The target is a DUF1059 domain-containing protein from Planctomycetota.

Target sequence: MSKEQKLIYSAYCKDCDKDISSSVDSDEALTPALEHSKKHGHELVFGMPVHWIDDPKDEEMPEHVAFCKVCRKNIAKSTNKDAVLMKAMKHCENTKHDLAYGVVVKID

Starting binder: SRRYFVVFESPDGKIKVRREGNRLIVTSEDGAVTLIIEFKGDFLYIRLVLTKPLDDEVEEEVRRMLAAVGESLSLLPAPPAQ

Predicted complex (target, then binder):
Amino acid sequence: MSKEQKLIYSAYCKDCDKDISSSVDSDEALTPALEHSKKHGHELVFGMPVHWIDDPKDEEMPEHVAFCKVCRKNIAKSTNKDAVLMKAMKHCENTKHDLAYGVVVKID
Amino acid sequence: SRRYFVVFESPDGKIKVRREGNRLIVTSEDGAVTLIIEFKGDFLYIRLVLTKPLDDEVEEEVRRMLAAVGESLSLLPAPPAQ
Repeated sequence: MSKEQKLIYSAYCKDCDKDISSSVDSDEALTPALEHSKKHGHELVFGMPVHWIDDPKDEEMPEHVAFCKVCRKNIAKSTNKDAVLMKAMKHCENTKHDLAYGVVVKID
Repeated sequence: SRRYFVVFESPDGKIKVRREGNRLIVTSEDGAVTLIIEFKGDFLYIRLVLTKPLDDEVEEEVRRMLAAVGESLSLLPAPPAQ
């Protein structure tokens, strides 16, 4: 038996000091909070769940990532930004897919 | 175990990411929308800071920037079999 892990998004109003909404879907959590902010000019804090990347090996962690939104996979990872961008450009030329570029941040 | 998070930037530089102490600051190209991101446990807390009223154009930018941050969470490692 398996169960999907669910992520909970939340929106909090700093000025009201209260939770406005929460949902497994980020747009559903955002919509009531953005309407609240539009009406009152209040400041929001949005809570977003994180999938932590663990690396059990003591290997050099890549600092740069290119992710293909269509293939839904990393197409390049390296400590060398230019190498990542070069592979990303080649993938884009070959496929016309939408790409995202990311920076890997270590969290203690 | 080490913990890492991927913050996506647009390759064309339209969304800028910088680190300020224990925060990540994500700013739209025109500066209208800034996200101040802090990590606590298994969550990001993202403070939205606007220099313009929250009209439809700014709202779309906020949604786009939050979606870009959330795409780091679409890197789905296969969970260990148990």

All structures and binding outcomes here are computed by a model, not measured.

## Mutant 1

With Phe43→Asp, Leu54→Phe and Leu73→Phe, the binder is less likely to bind, by the model. Neither this mutant nor the starting design docks reliably, so contacts can't explain the difference. The start remains the working design.

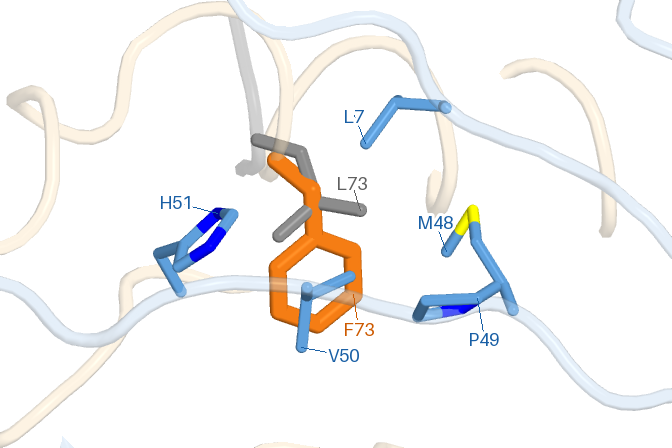
Leu73→Phe near target Leu7 and Met48 to His51, with the old side chain gray, the new one orange and target residues blue. In every panel, a dashed line is a polar contact in that particular model; a bond that most other predictions lack is treated as absent in the text.

## Mutant 2

Phe8→Tyr, Phe43→Val and Leu54→Lys are computed to be unfavorable. They alter two of the binder's strands and a loop, again without yielding a trustworthy complex.

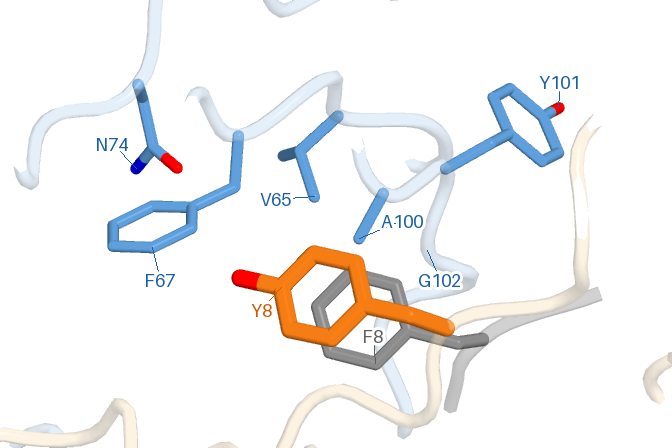
Phe8→Tyr with target Phe67, Ala100 and Tyr101.

## Mutant 3

Phe43→Tyr, Leu44→Val and Leu66→Phe leave predicted affinity about where it was. These fairly conservative substitutions, in the binder's fifth strand and its helix, leave the docking uncertain and are not kept.

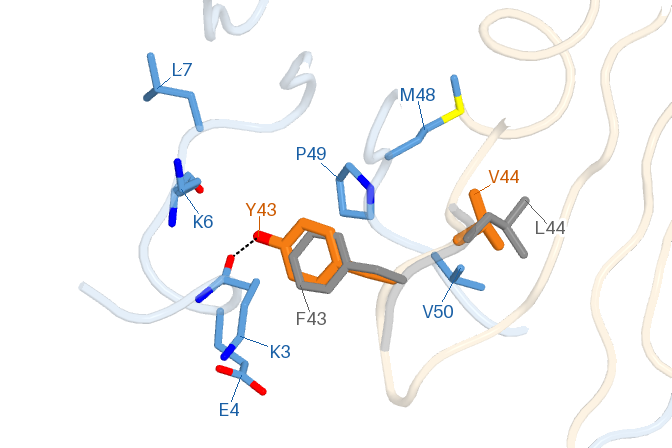
Phe43→Tyr and Leu44→Val with target Leu7, Met48, Pro49 and Val50.

## Mutant 4

Leu44→Arg and Val69→Trp are expected to reduce affinity. One puts a charge in the fifth strand and the other adds bulk to the helix, but without a dependable pose the cause is unclear.

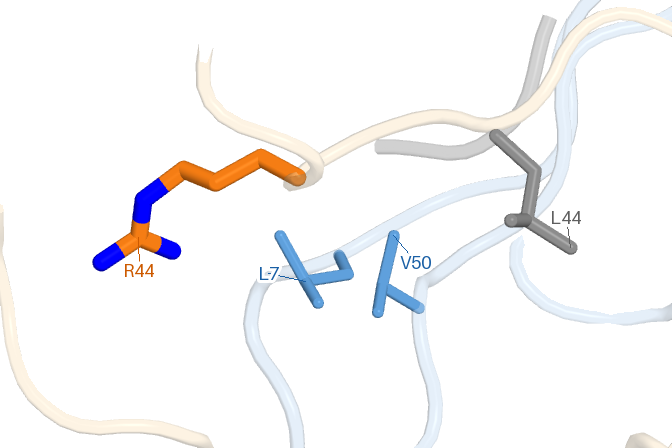
Leu44→Arg near target Leu7 and Val50, with the old binder laid onto the new pose.

## Mutant 5

Phe43→Met and Ala78→Glu make the binder more likely to bind, by the model, and this becomes the working design. For the first time there is a well-defined complex. The binder's Met43, in the fifth strand, rests against target Leu7, Gly47, Met48 and Pro49, while Glu78 in the helix finds no lasting partner.

A flexible, unbranched methionine may follow this nonpolar surface better than a rigid ring does. The contacts point to Met43, though the two substitutions are not tested separately.

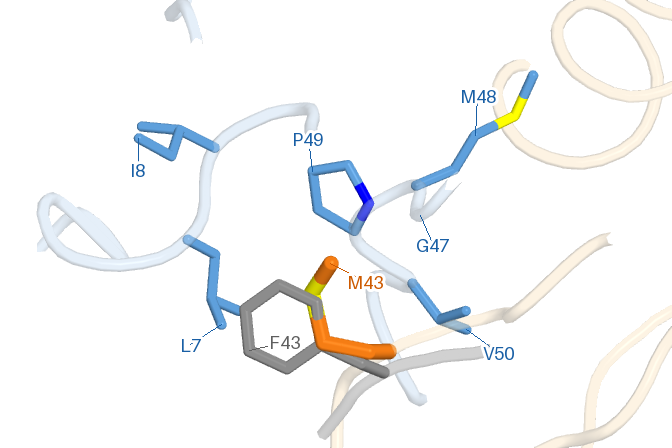
Phe43→Met with target Leu7, Gly47, Met48 and Pro49.

## Mutant 6

Predicted affinity falls sharply with Arg3→Lys, Phe5→Tyr and Tyr45→Trp. In the working design, the binder's first strand pairs with the target's last: Arg3 and Phe5 make backbone hydrogen bonds to target Ile107 and Val105, and lean on Trp52 and Ile107, respectively. The binder's Tyr45 covers Val45 and Gly47 on another target strand.

The mutant no longer docks convincingly. Each substitution looks mild, but disturbing both strand contacts at once may be too much.

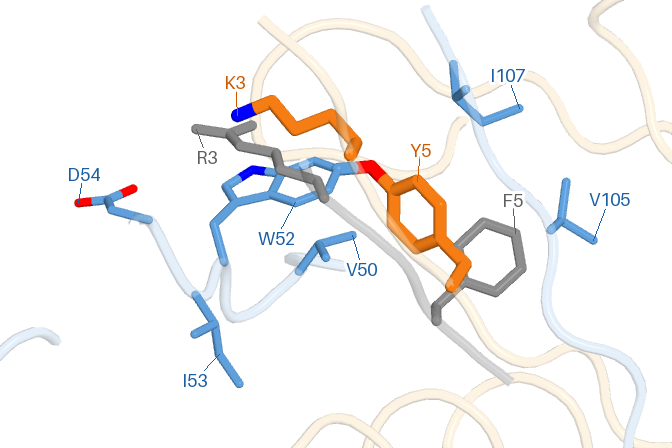
Arg3→Lys and Phe5→Tyr with target Trp52, Val105 and Ile107.

## Mutant 7

Ile46→Val, Val62→Ala and Gly70→Gln are predicted to be harmless, with no real gain, and are left behind. The binder's Val46 keeps the backbone hydrogen bond to target Phe46 but loses isoleucine's packing on Phe46 and Met48. In the helix, Ala62 gives up a marginal touch on target Leu34, while Gln70 adds hydrogen bonds to target Tyr9 and Ser26. The gains and losses may simply cancel.

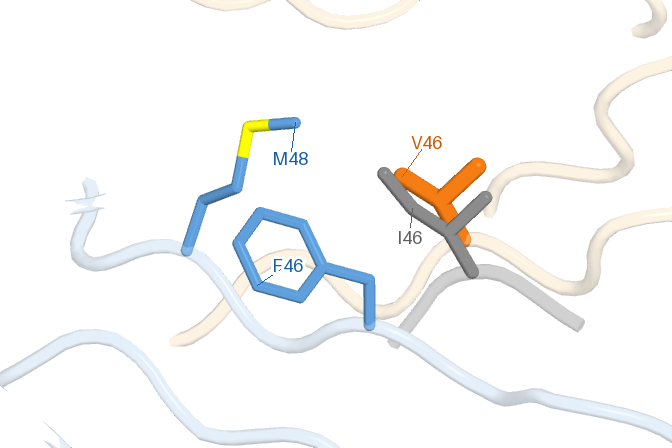
Ile46→Val with target Phe46 and Met48.

## Mutant 8

Met43→Leu and Arg63→Phe are computed to be strongly unfavorable, and the docking becomes unreliable. Branched leucine may fit poorly where methionine lay against target Gly47 to Pro49. Phenylalanine, meanwhile, cannot supply the hydrogen bond that Arg63 made from the binder's helix to target Thr31. Either could be responsible.

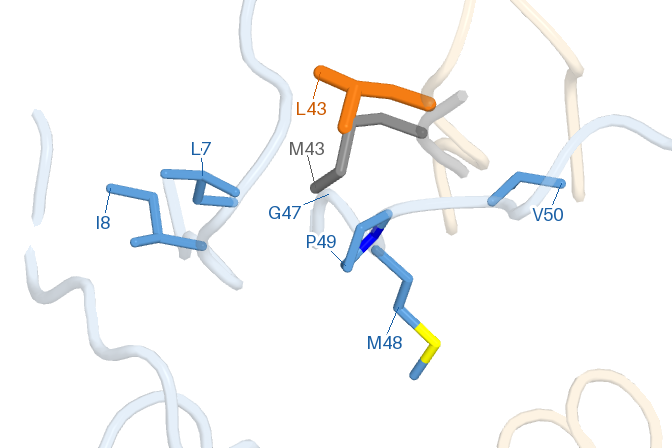
Met43→Leu with target Leu7, Gly47, Met48 and Pro49.

## Mutant 9

With Arg2→Lys and Arg3→Phe, predicted affinity drops. The binder's Arg2 had a salt bridge to target Glu60 and a backbone hydrogen bond to Asp55. Lys2 loses both, yet stays near the like charge of target Lys106. Phe3 preserves the contacts with target Trp52 and Ile107 and adds packing on the latter, so position 2 is the likelier source of the loss.

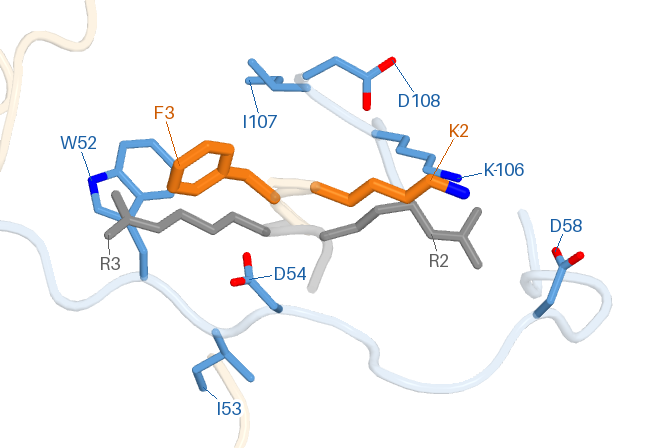
Arg2→Lys and Arg3→Phe with target Trp52, Lys106 and Ile107.

## Mutant 10

Leu48→Met and Val62→Thr are predicted to be harmful. The binder's Met48 retains the backbone hydrogen bond to target Leu44 and now packs against it too. Thr62 loses valine's faint contact with target Leu34, and the binder's Glu59 stops packing on target Lys38. The helix may be seated less well, although these small shifts are not a clear explanation.

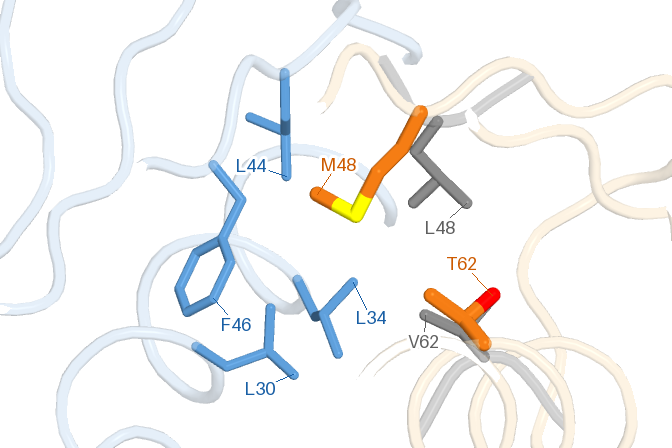
Leu48→Met and Val62→Thr with target Leu30, Leu34, Leu44 and Phe46.

## Mutant 11

The binder is less likely to bind, by the model, after Arg2→Lys and Pro77→Glu. As in mutant 9, Lys2 gives up the links to target Asp55 and Glu60 while remaining near Lys106. Glu77 also loses proline's contact with target Ile53. The repeated pattern suggests that arginine's longer reach and broader charged group suit position 2, though lysine is never tried alone.

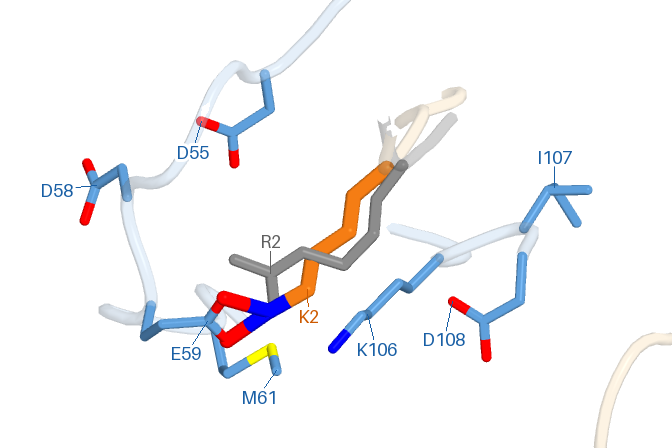
Arg2→Lys with target Asp55, Glu59 and Lys106.

## Mutant 12

Leu48→Phe and Glu59→Asp are expected to lower affinity. The binder's Phe48 reaches target Leu30, Leu34, Leu44 and Phe46, but the backbone hydrogen bond to Leu44 disappears. Asp59, one carbon shorter than glutamate, loses the salt bridge to target Lys38 and only grazes Leu34. Extra hydrophobic contact apparently fails to pay for the lost strand pairing and charge pair.

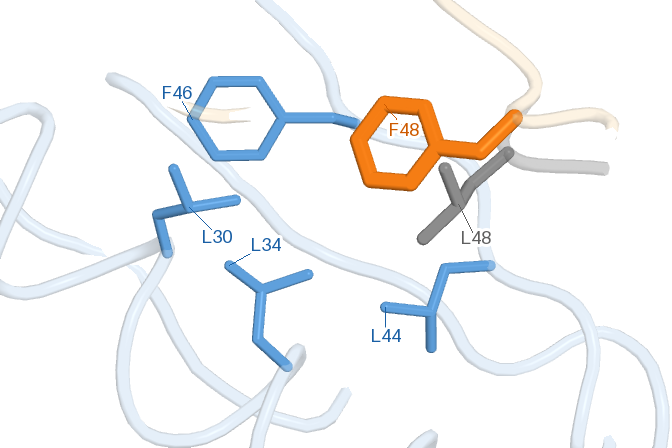
Leu48→Phe with target Leu30, Leu34, Leu44 and Phe46.

## Mutant 13

Tyr45→Gln and Val49→Arg make the binder far less likely to bind, by the model, and no reliable complex remains. Glutamine removes the ring that covered target Val45 and Gly47. Since glycine has no side chain, it leaves room for a flat ring to lie close to the backbone. The binder's Val49 had no consistent target contact, but arginine there could still unsettle the fifth strand.

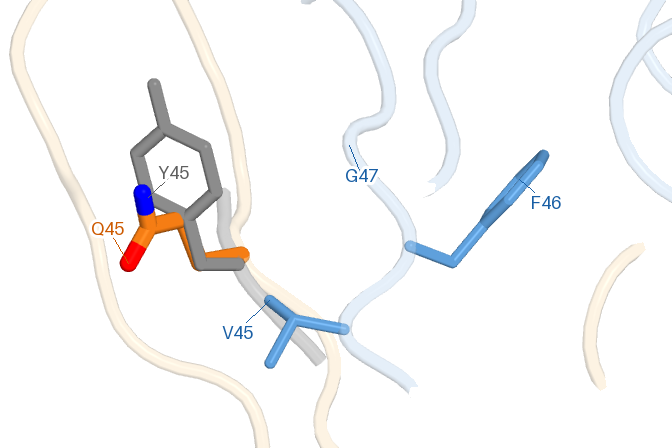
Tyr45→Gln with target Val45, Phe46 and Gly47.

## Mutant 14

Met43→Tyr, Arg63→Gln and Leu76→Asn are predicted to be very harmful. The binder loses its defined pose, and with it Met43's packing, Arg63's contacts with target Thr31 and Leu34, and Leu76's contact with target Ile53. An aromatic ring at 43 again goes with uncertain docking, as in the start and mutant 3, but all three substitutions are suspects.

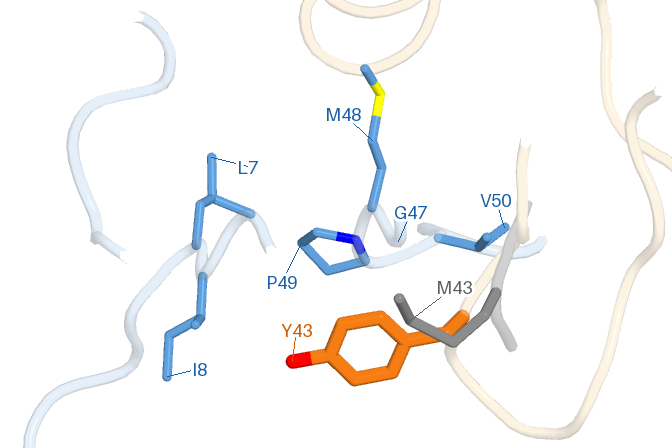
Met43→Tyr with target Leu7, Gly47, Met48 and Pro49.

## Mutant 15

Phe5→Leu and Phe8→Leu are computed to be unfavorable. The binder's Leu5 moves from target Val105 and Ile107 to Val65, Gly102 and Val104. Leu8 trades the ring's packing on target Phe67 and Ala100 to Gly102 for a backbone hydrogen bond to Tyr101.

The binder's Arg2 now pairs with target Ile107, as Arg3 did before, so the first strand seems to have slid. The smaller side chains may fill this arrangement poorly.

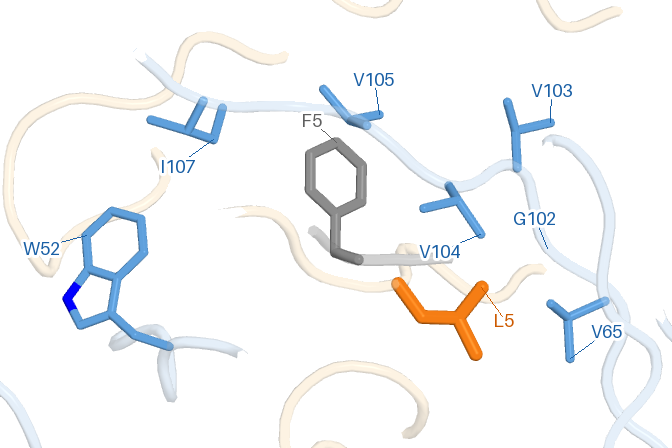
Phe5→Leu with target Val65, Gly102, Val104, Val105 and Ile107.

## Mutant 16

Glu59→Arg and Leu76→Gln are expected to reduce affinity greatly, and the pose becomes uncertain. Reversing the charge at binder position 59 would turn the salt bridge with target Lys38 into repulsion. Gln76 puts a polar group where leucine met target Ile53. Both readings agree with mutants 12 and 14, although neither substitution is isolated.

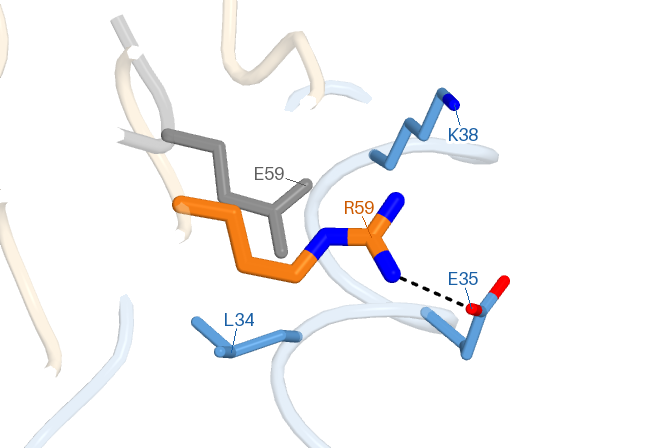
Glu59→Arg with target Leu34, Glu35 and Lys38.

## Mutant 17

Predicted affinity rises with Phe8→Thr, Pro79→Val and Pro80→Leu, and all three enter the working design. The binder's Thr8 exchanges ring packing for a backbone hydrogen bond to target Tyr101. The first strand shifts too, with Ser1 now pairing with target Asp55 and Arg2 resting on Trp52.

Neither proline had a steady target contact. Val79 now packs against target Val65 and Phe67 and hydrogen-bonds through its backbone to Asn74, while Leu80 meets target Ile53 and Val104.

Leu8 made the same hydrogen bond in mutant 15, so that bond alone does not ensure a gain. Threonine's preference for strands may help, as may the room it leaves for Val79 at Phe67. The credit belongs to the set.

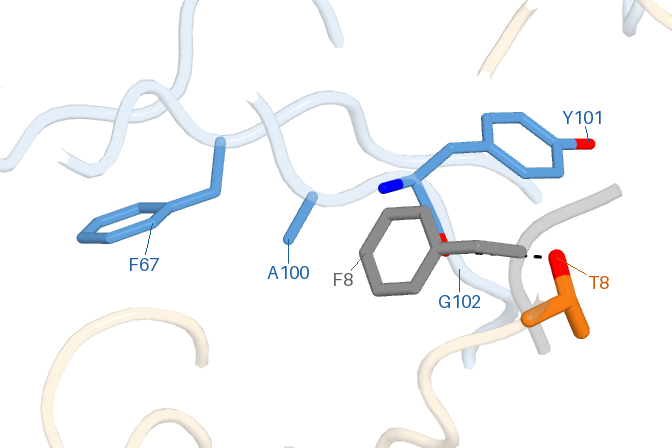
Phe8→Thr with target Phe67, Ala100, Tyr101 and Gly102.

## Mutant 18

Phe5→His and Leu76→Trp are predicted to be harmful. In the current arrangement, the binder's Phe5 lies on target Val65, Gly102 and Val103, whereas the more polar His5 touches only Val104. Trp76 loses leucine's contact with target His51, perhaps because it is too bulky. The binder's Ser1 and Arg3 also lose backbone hydrogen bonds to target Asp55 and Ile53, suggesting that the end of the strand loosens.

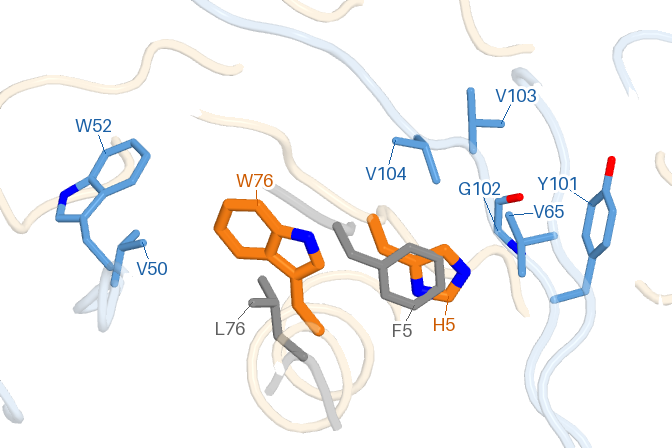
Phe5→His and Leu76→Trp with target Trp52, Val65 and Gly102 to Val104.

## Mutant 19

Ile15→Gly and Asn22→Asp are expected to enhance affinity, and both are kept. Each sits in a binder loop and preserves the old contact: a backbone hydrogen bond to target Lys81 at 15, and packing on target Ile107 at 22. The contacts therefore don't explain the gain. Glycine and aspartate often suit tight turns, so the benefit may lie in the binder's own fold.

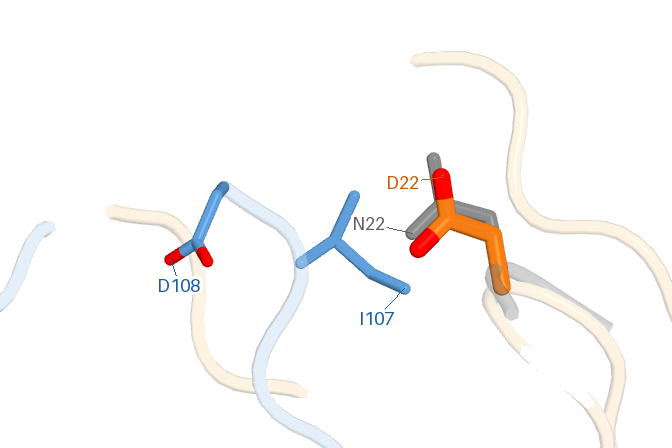
Asn22→Asp with target Ile107 and Asp108.

## The final design

Mutant 19 is the best design overall, with a confidently modelled interface and far higher predicted affinity than the start. It carries Phe8→Thr, Ile15→Gly, Asn22→Asp, Phe43→Met, Ala78→Glu, Pro79→Val and Pro80→Leu.

Final binder: SRRYFVVTESPDGKGKVRREGDRLIVTSEDGAVTLIIEFKGDMLYIRLVLTKPLDDEVEEEVRRMLAAVGESLSLLPEVLAQ

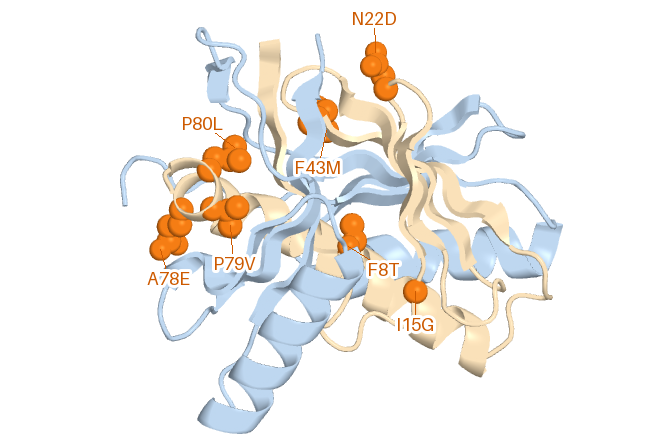
The final complex, with the target pale blue, the binder pale orange and side chains that differ from the start shown as orange spheres.

## What the target wants

The predictions favor a binder that pairs with two target strands. Binder residues 1 to 8 run along target Tyr101 to Ile107, with their tip also bonding to Ile53 and Asp55. Residues 42 to 48 run along target Leu44 to Val50. Since every mutant combines substitutions, the side-chain preferences are inferences.

On these binder strands, the predictions favor phenylalanine at 5 over the target's valines, small threonine at 8, flexible methionine at 43 against Gly47 to Pro49, tyrosine at 45 over Val45 and Gly47, and leucine at 48. Arginine looks preferable to lysine at 2, and glycine and aspartate suit loop positions 15 and 22.

Along the binder's helix, they favor Glu59 opposite target Lys38, and Arg63 reaching target Thr31 and, in the final complex, Asp27. Medium-sized hydrophobic residues fit at 76, 79 and 80, against target His51, Ile53, Phe67 and Val104. Binder Glu78 ends up in a salt bridge with target Arg72.

The predictions argue against rings or branched side chains at 43, a shortened or reversed charge at 59, and polar or oversized residues at 5 and 76. They also disfavor extra packing that comes at the expense of backbone pairing.